Designing a minibinder for a GCK domain-containing protein

The target is a GCK domain-containing protein from Lithospermum erythrorhizon, possibly a single domain of it.

Target sequence: MKTTVNFSVWNKLKLIAEDERERKIETKVAVFKFMRDGKCSEEFNEVHKCVTQFQHNDELRKSKCSDAYLALTKCCLTHKDYYWPILLKDKRASDDFFEQLVIKHKKEREQFLQDLKRN

Starting binder: MDDSFFLDLFFSKQLQLIFYYSDIIEDIERYIKENGGSLSPEQLEKAYRALRYYERKLDEQLSAIKQ

Computed backbone of the complex, before any changes:
């Protein structure tokens, strides 16, 4: 059966792989500019510097850069109007997982709001 | 520079979940702010219980970043 599982981030990346070399470069430049222009640019620079410093060792990178990533995450949460829309537009990591999460939590959110309106 | 790791980190499912819980929390806070004067004590307690639930879920995801 053809399902949303077949439109996972990996399938999308495979389908556009050759065109993706040029688009990867443009995407990286756009993301870096977006992050440098945002109010969390200092936190972004710290994550980028840390990740670059430990790019050859995934375990060390994870352990050494987790604080910087947490700081960036917390900062982005205080500026969701700027950062949230770009997360919604990029479906590479989120086609199946995010859609299922949104559906599930949308139902919970609607039920919660309806429960609050009842006496 | 290996930017694919950074893109995977920034657009992770964990970060998307964190933002989604934060959005629900803001909806609840807005509802309380806009309607608190007309809510019964029982409705207000229910709203704060829901708020604490989603705040705990958000904190769980934030704590997992250090793991």
């Amino acid at each position: 059966m053809k399902t949303t599982v077949n439109f996972s981030v990996w399938n999308k990346l495979k389908l556009i792989a050759e065109d993706e070399r040029e688009r990867k470069i443009e995407t990286k430049v756009a993301v870096f500019k977006f992050m440098r222009d945002g109010k969390c640019s200092e936190e972004f620079n710290e994550v980028h510097k840390c990740v670059t410093q430990f790019q050859h060792n995934d375990e060390l990178r994870k352990s050494k850069c987790s604080d910087a990533y947490l700081a960036l995450t917390k900062c982005c949460l205080t500026h969701k109007d700027y950062y949230w829309p770009i997360l919604l537009k990029d479906k590479r990591a989120s086609d199946d997982f995010f859609e299922q999460l949104v559906i599930k939590h949308k139902k919970e959110r609607e039920q919660f709001l309806q429960d609050l309106k009842r006496n | 520079m290996d930017d694919s790791f950074f893109l995977d980190l920034f657009f992770s499912k964990q970060l998307q979940l964190i933002f989604y819980y934060s959005d629900i929390i803001e909806d609840i806070e807005r509802y309380i702010k806009e309607n608190g004067g007309s809510l019964s004590p029982e409705q207000l307690e229910k709203a704060y219980r829901a708020l604490r639930y989603y705040e705990r879920k958000l904190d769980e995801q934030l704590s997992a970043i250090k793991q």

All structures and binding outcomes here are computed predictions, untested by experiment.

1. The first variant makes the swap L7V in the binder's first helix. The starting design has no reliable placement on the target, so Leu7 has no contacts to describe. Predicted affinity is essentially unchanged, and the starting design stays. The placement remains uncertain with the smaller valine.

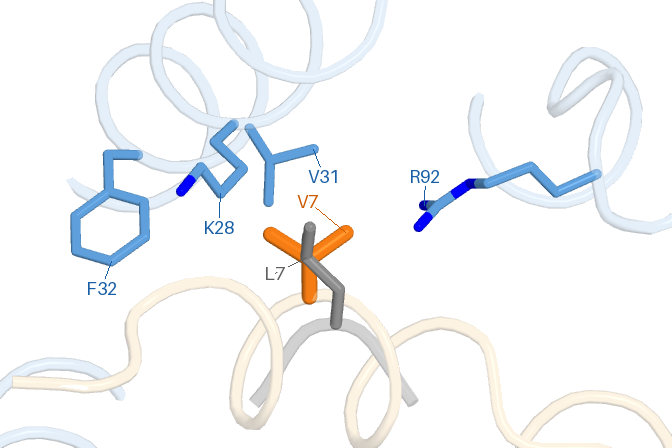
L7V near target Lys28, Val31 and Phe32, with the old side chain gray, the new one orange and target residues blue. Here and below, any dashes link polar atoms that lie close in one sampled model; a bond that most other predictions lack is treated as absent in the text.

2. F6I/F19W replaces two phenylalanines, in helices 1 and 2, whose partners are likewise unknown. This variant scores below the starting design and is dropped. It also fails to settle on the target, so contacts cannot explain the result.

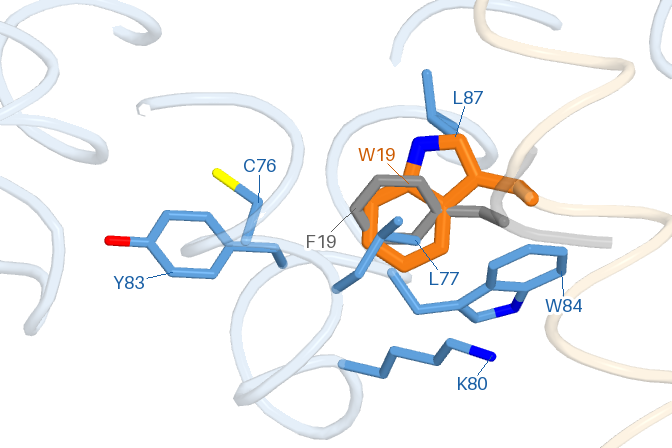
F19W beside target Leu77, Tyr83 and Trp84.

3. Q16K/A50R adds positive charges to helices 2 and 3, again at positions without assignable contacts. Predicted affinity increases sharply, making this the best design so far. The binder now has a defined position: its Lys16 hydrogen-bonds to the backbone of target Asp90 and lies against target Phe98, while its Arg50 rests on target Phe112. Long side chains with charged tips may help by offering both packing and polar contacts, though neither swap can be credited alone.

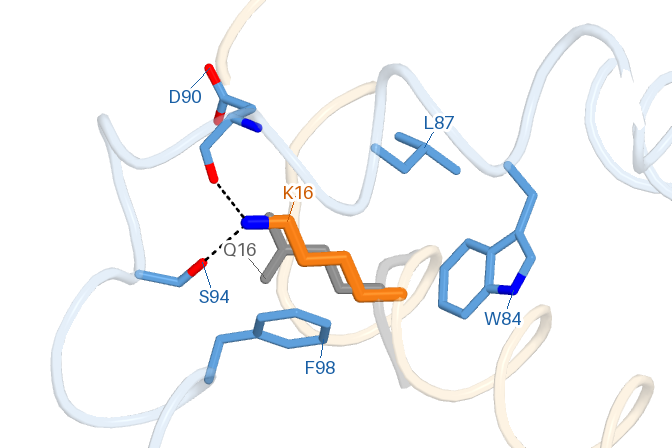
Q16K with target Asp90, Ser94 and Phe98.

4. F11L/Y54E removes two binder rings. Phe11 sits among target Val31, Ile86, Leu87, Asp90 and Arg92, whereas Tyr54 only grazes target Glu108. The pair is disfavored by the calculation and discarded. Leu11 keeps only target Asp90, Glu54 brushes target His105, and some contacts shift elsewhere. Lost hydrophobic packing at position 11 is a plausible cause, although Glu54 may contribute.

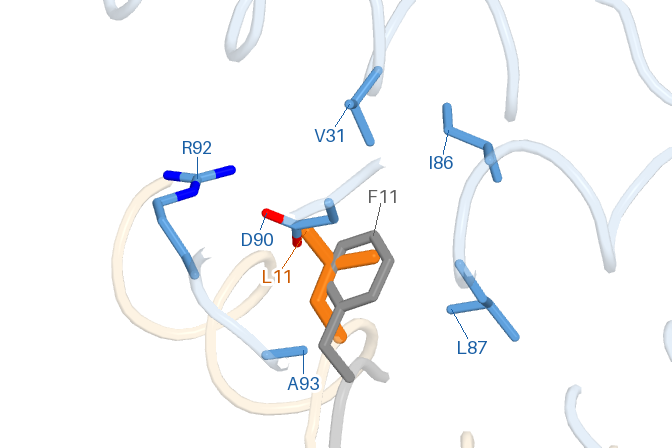
F11L among target Val31, Ile86, Leu87 and Asp90.

5. F5Y adds a hydroxyl to a helix 1 ring that lies against target Val51 and Arg61. The swap is predicted to stabilize the complex and is kept. Tyr5 has the same partners, but distant contacts appear: binder Tyr31, Gln43 and Ala47 engage target Leu113, the Leu116 backbone and Phe112, respectively. The binder may be seated a little differently, since the local contacts do not explain the gain.

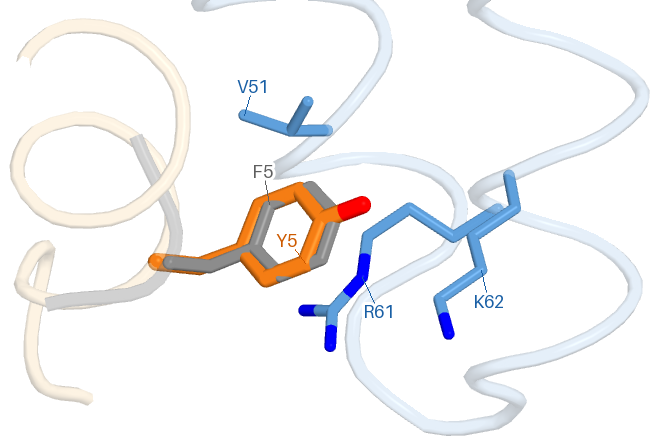
F5Y next to target Val51 and Arg61.

6. Y31F/Q43T alters binder Tyr31, which touches target Leu113 and Leu116, and binder Gln43, which contacts target Leu116 and Asn119. The variant scores about level with the best design so far and is not adopted. Phe31 adds target Phe112, while Thr43 hydrogen-bonds to target Asn119 in place of the Leu116 backbone. The old and new interactions seem to be of similar value.

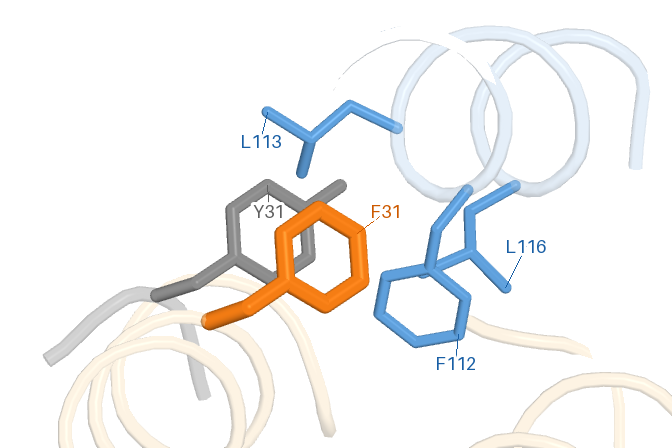
Y31F with target Phe112, Leu113 and Leu116.

7. Next comes Y20Q/K66Y. Binder Tyr20, in helix 2, nestles against target Phe98, Leu101, Val102 and His105, and binder Lys66 forms a salt bridge with target Asp67 while touching Leu70. Predicted affinity decreases steeply, and both swaps are dropped. Gln20 hydrogen-bonds to the backbone of target Leu101 but loses Phe98 and Val102, while Tyr66 touches target Asp67 with no charge to pair with it. Either the thinner hydrophobic packing or the missing salt bridge could be responsible.

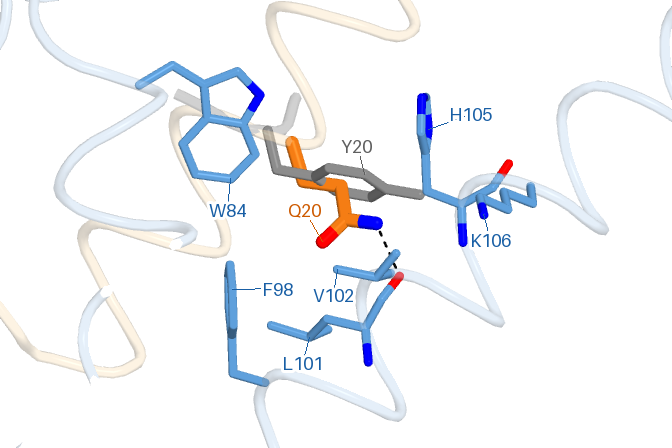
Y20Q among target Phe98, Leu101, Val102 and His105.

8. E26D/Y31I shortens two helix 2 residues: Glu26, salt-bridged to target Lys80, and Tyr31, on target Leu113 and Leu116. The calculation favors this variant, which becomes the best design so far. Asp26 preserves the bridge, and Ile31 contacts target Phe112 and Leu113. A compact hydrophobic side chain may suit this nonpolar patch, but its effect cannot be separated from that of the shorter acid.

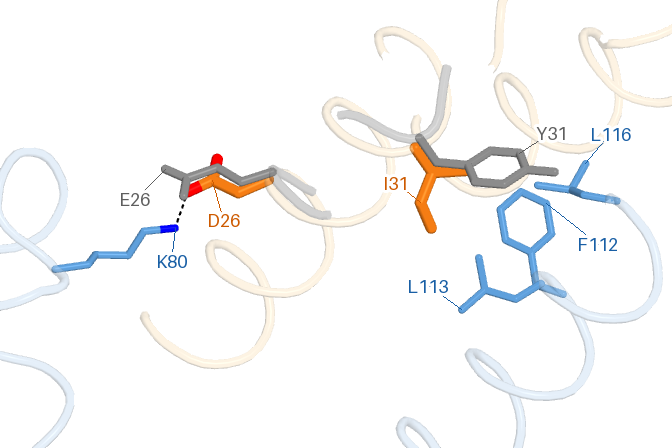
E26D/Y31I with target Lys80, Phe112, Leu113 and Leu116.

9. M1G/Y5W changes the binder's N-terminal end, where Met1 skims target Thr52 and Gln55 and Tyr5 meets target Val51 and Arg61. The pair is predicted to destabilize the complex and is set aside. Gly1 makes no lasting contact, and Trp5 finds no new partner. Binder Phe6, Leu7 and Ser22 each lose some packing, suggesting that the bulkier ring or the flexible glycine disturbs the fit.

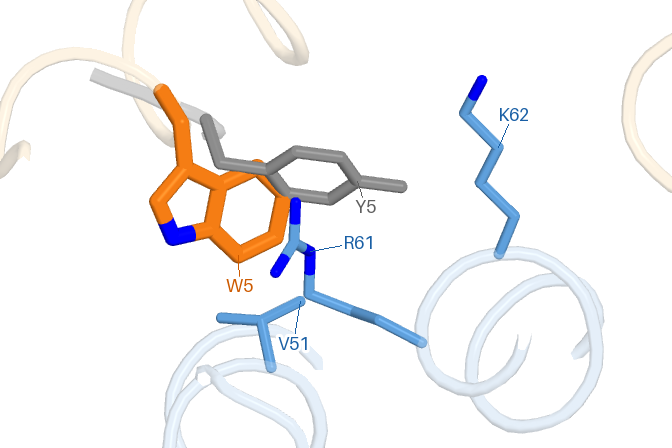
Y5W beside target Val51, Arg61 and Lys62.

10. Y21F takes the hydroxyl off a helix 2 tyrosine that only just reaches target Leu101. Predicted affinity holds steady, so tyrosine stays. Phe21 sits more fully against that leucine, apparently too small a change to matter.

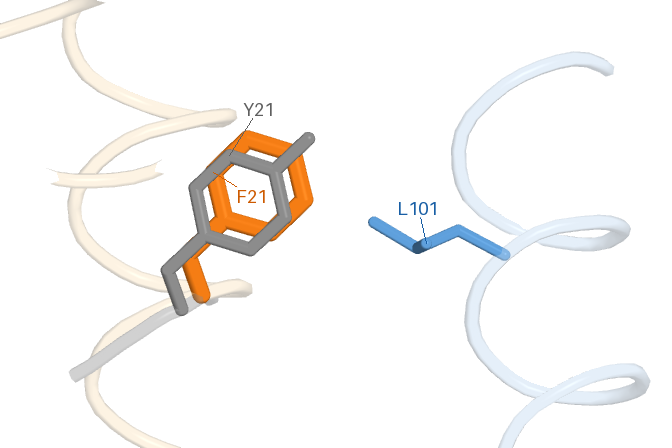
Y21F next to target Leu101.

11. D2W/I65Y puts aromatic rings near both ends of the binder. Asp2 pairs with target Arg61, and Ile65 lies on target Tyr69, Leu70 and Thr73. This variant scores far below the best design so far and is discarded. Trp2 contacts target Phe32 and His48 instead, while Tyr65 keeps its neighbors and hydrogen-bonds to target Thr73. The lost salt bridge, along with reduced packing by binder Phe6 and Ser22, may outweigh these additions.

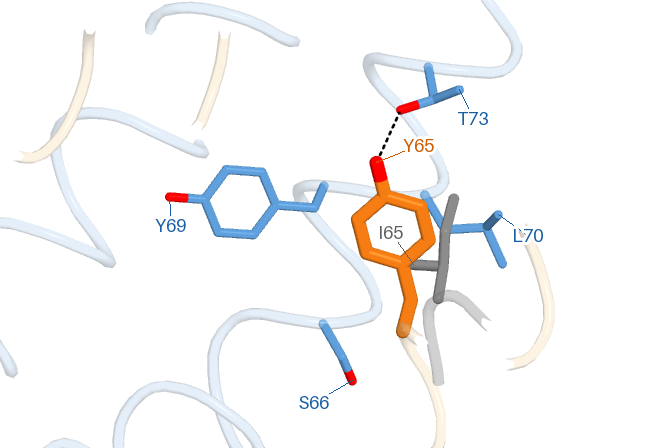
I65Y with target Tyr69, Leu70 and Thr73.

12. M1E replaces the methionine that brushes target Thr52 and Gln55. The calculation shows no real preference, and Met1 remains. Glu1 finds no steady partner, consistent with a loose end that contributes little.

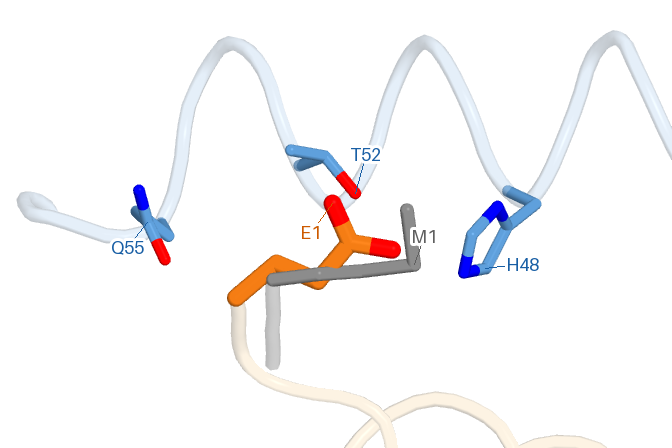
M1E near target His48, Thr52 and Gln55.

13. K13M/K16H exchanges two helix 2 lysines. Lys13 touches target Phe97, while Lys16 now forms salt bridges with target Asp90 and Asp95 alongside its earlier contacts. The variant is strongly disfavored by the calculation and goes no further. Met13 adds target Phe98, and His16 hydrogen-bonds to the backbone of target Leu87, but the salt bridges vanish. Histidine, shorter and mostly neutral, is probably a poor match for this acidic patch, though Met13 also removes a charge.

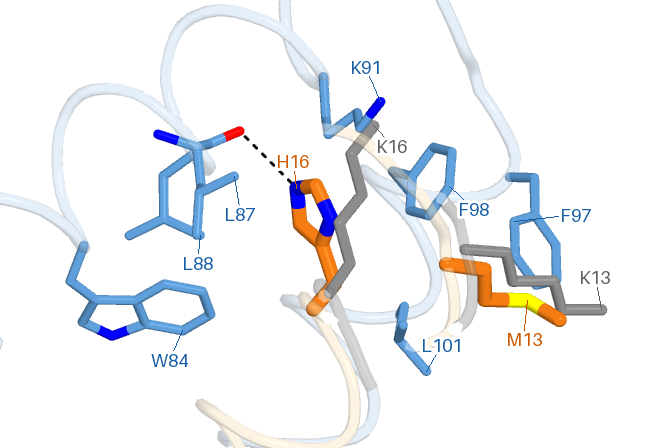
K13M/K16H with target Leu87, Phe97 and Phe98.

14. F10M/F11Y changes adjacent helix 1 rings: Phe10, on target Met35 and Leu87, and Phe11, in the site lined by target Val31, Ile86 and Leu87. Predicted affinity decreases, so both phenylalanines stay. Met10 retains only target Met35, and Tyr11 contacts target Thr27, Val31 and Asp90. Neither reaches target Ile86 or Leu87, and leaving that hydrophobic surface is the likely cost.

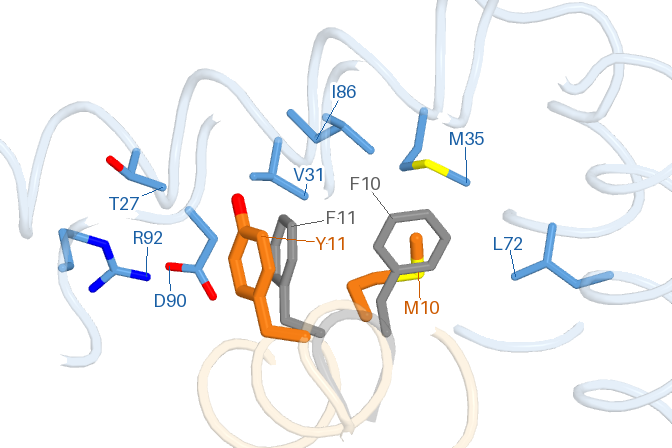
F10M/F11Y among target Thr27, Val31, Met35 and Asp90.

15. R50A/I65L alters helix 3, where Arg50 now pairs with target Glu108 and Ile65 covers target Tyr69, Leu70 and Thr73. The variant scores below the best design so far and is dropped. Leu65 keeps the same partners, whereas Ala50 touches target Phe112 and gives up the salt bridge. Binder Tyr54 also loses its hydrogen bond to target Glu108. Letting go of that glutamate may outweigh the new hydrogen bonds from binder Tyr20 to the target backbone.

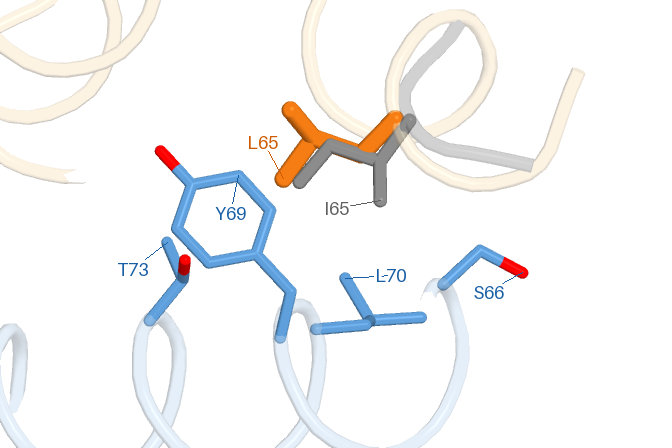
I65L beside target Tyr69, Leu70 and Thr73.

16. L9F/K13R enlarges binder Leu9, which meets target Tyr69 through packing and a backbone hydrogen bond, and binder Lys13, which touches target Phe97. Together the swaps are predicted to stabilize the complex, and both are carried forward. Phe9 rests on target Tyr69 without the hydrogen bond, while Arg13 forms a salt bridge with target Asp95 and touches Phe98. Binder Tyr5 and Lys16 gain hydrogen bonds to the target's Gln55 backbone and Ser94, respectively. Both the ring contact and the new charge pair could contribute.

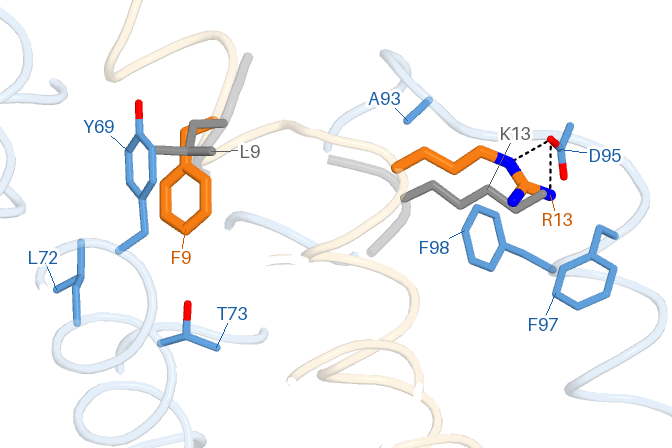
L9F/K13R with target Tyr69, Asp95, Phe97 and Phe98.

17. F11R/D27E puts a charge in place of binder Phe11, in its largely hydrophobic site, and lengthens binder Asp27, which hydrogen-bonds to target His105 and pairs with Arg109. Predicted affinity decreases greatly, and neither swap is kept. Arg11 forms a salt bridge with target Asp90 but loses the ring's packing, while Glu27 holds target Arg109 and loses His105. Charge pairing seemingly cannot make up for the lost fit.

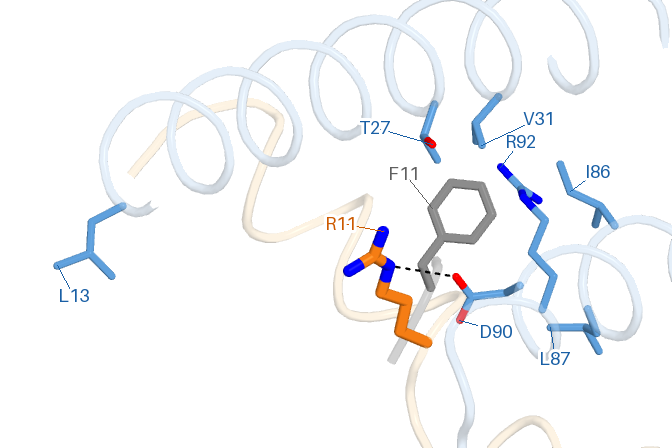
F11R among target Val31, Ile86, Leu87 and Asp90.

18. L39R changes a binder loop residue that lies against target Phe112 and Leu116. The variant is neither favored nor disfavored, so leucine stays. Arg39 leaves target Phe112 but hydrogen-bonds to the Leu116 backbone, which may offset that loss and others elsewhere.

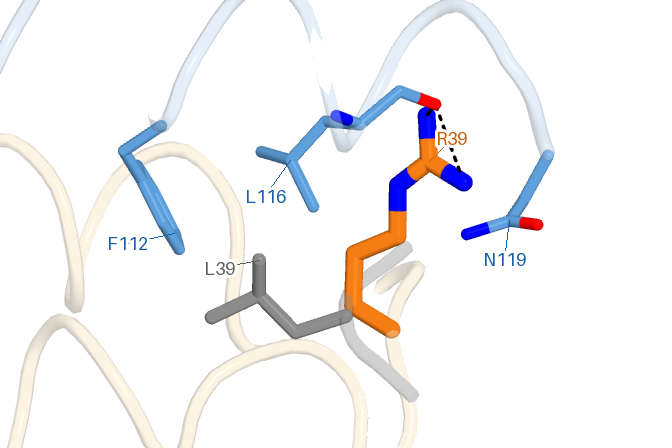
L39R near target Phe112, Leu116 and Asn119.

The best design overall is variant 16, which carries F5Y/L9F/K13R/Q16K/E26D/Y31I/A50R. It scores far above the starting design, and its interface is predicted with confidence.

Final binder: MDDSYFLDFFFSRQLKLIFYYSDIIDDIERIIKENGGSLSPEQLEKAYRRLRYYERKLDEQLSAIKQ

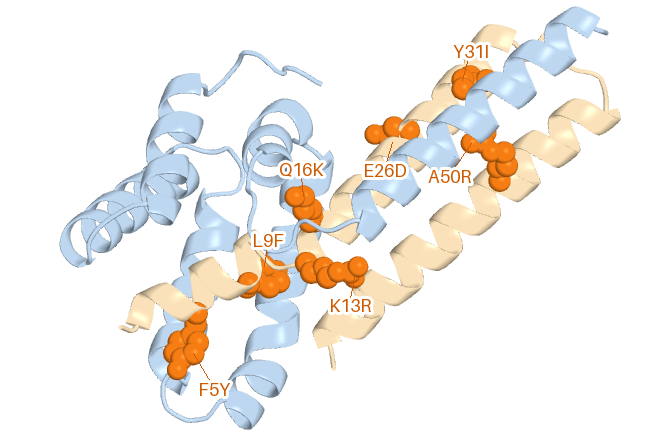
The final complex, with the target pale blue, the binder pale orange and side chains that differ from the start as orange spheres.

For this target, the predictions favor a binder with an aromatic face. Phenylalanine at binder position 11 covers target Val31, Ile86 and Leu87, and every variant replacing it scores lower, though each includes a second swap. Binder Phe6, Phe10, Phe19 and Tyr20 extend the hydrophobic contact. Around them, the favored design has Tyr5 on target Val51, Phe9 on target Tyr69 and a compact Ile31 on target Phe112.

The predictions also favor matched charges: binder Arg13 and Lys16 near target Asp90 and Asp95, binder Arg50 opposite target Glu108, and binder Asp26 and Asp27 facing target Lys80 and Arg109. The single swaps at binder positions 1, 21 and 39 make little difference. The changes to avoid, judging from paired swaps, are removing interface charges, adding bulky rings near the binder's ends, and trading broad aromatic packing for an isolated hydrogen bond or salt bridge.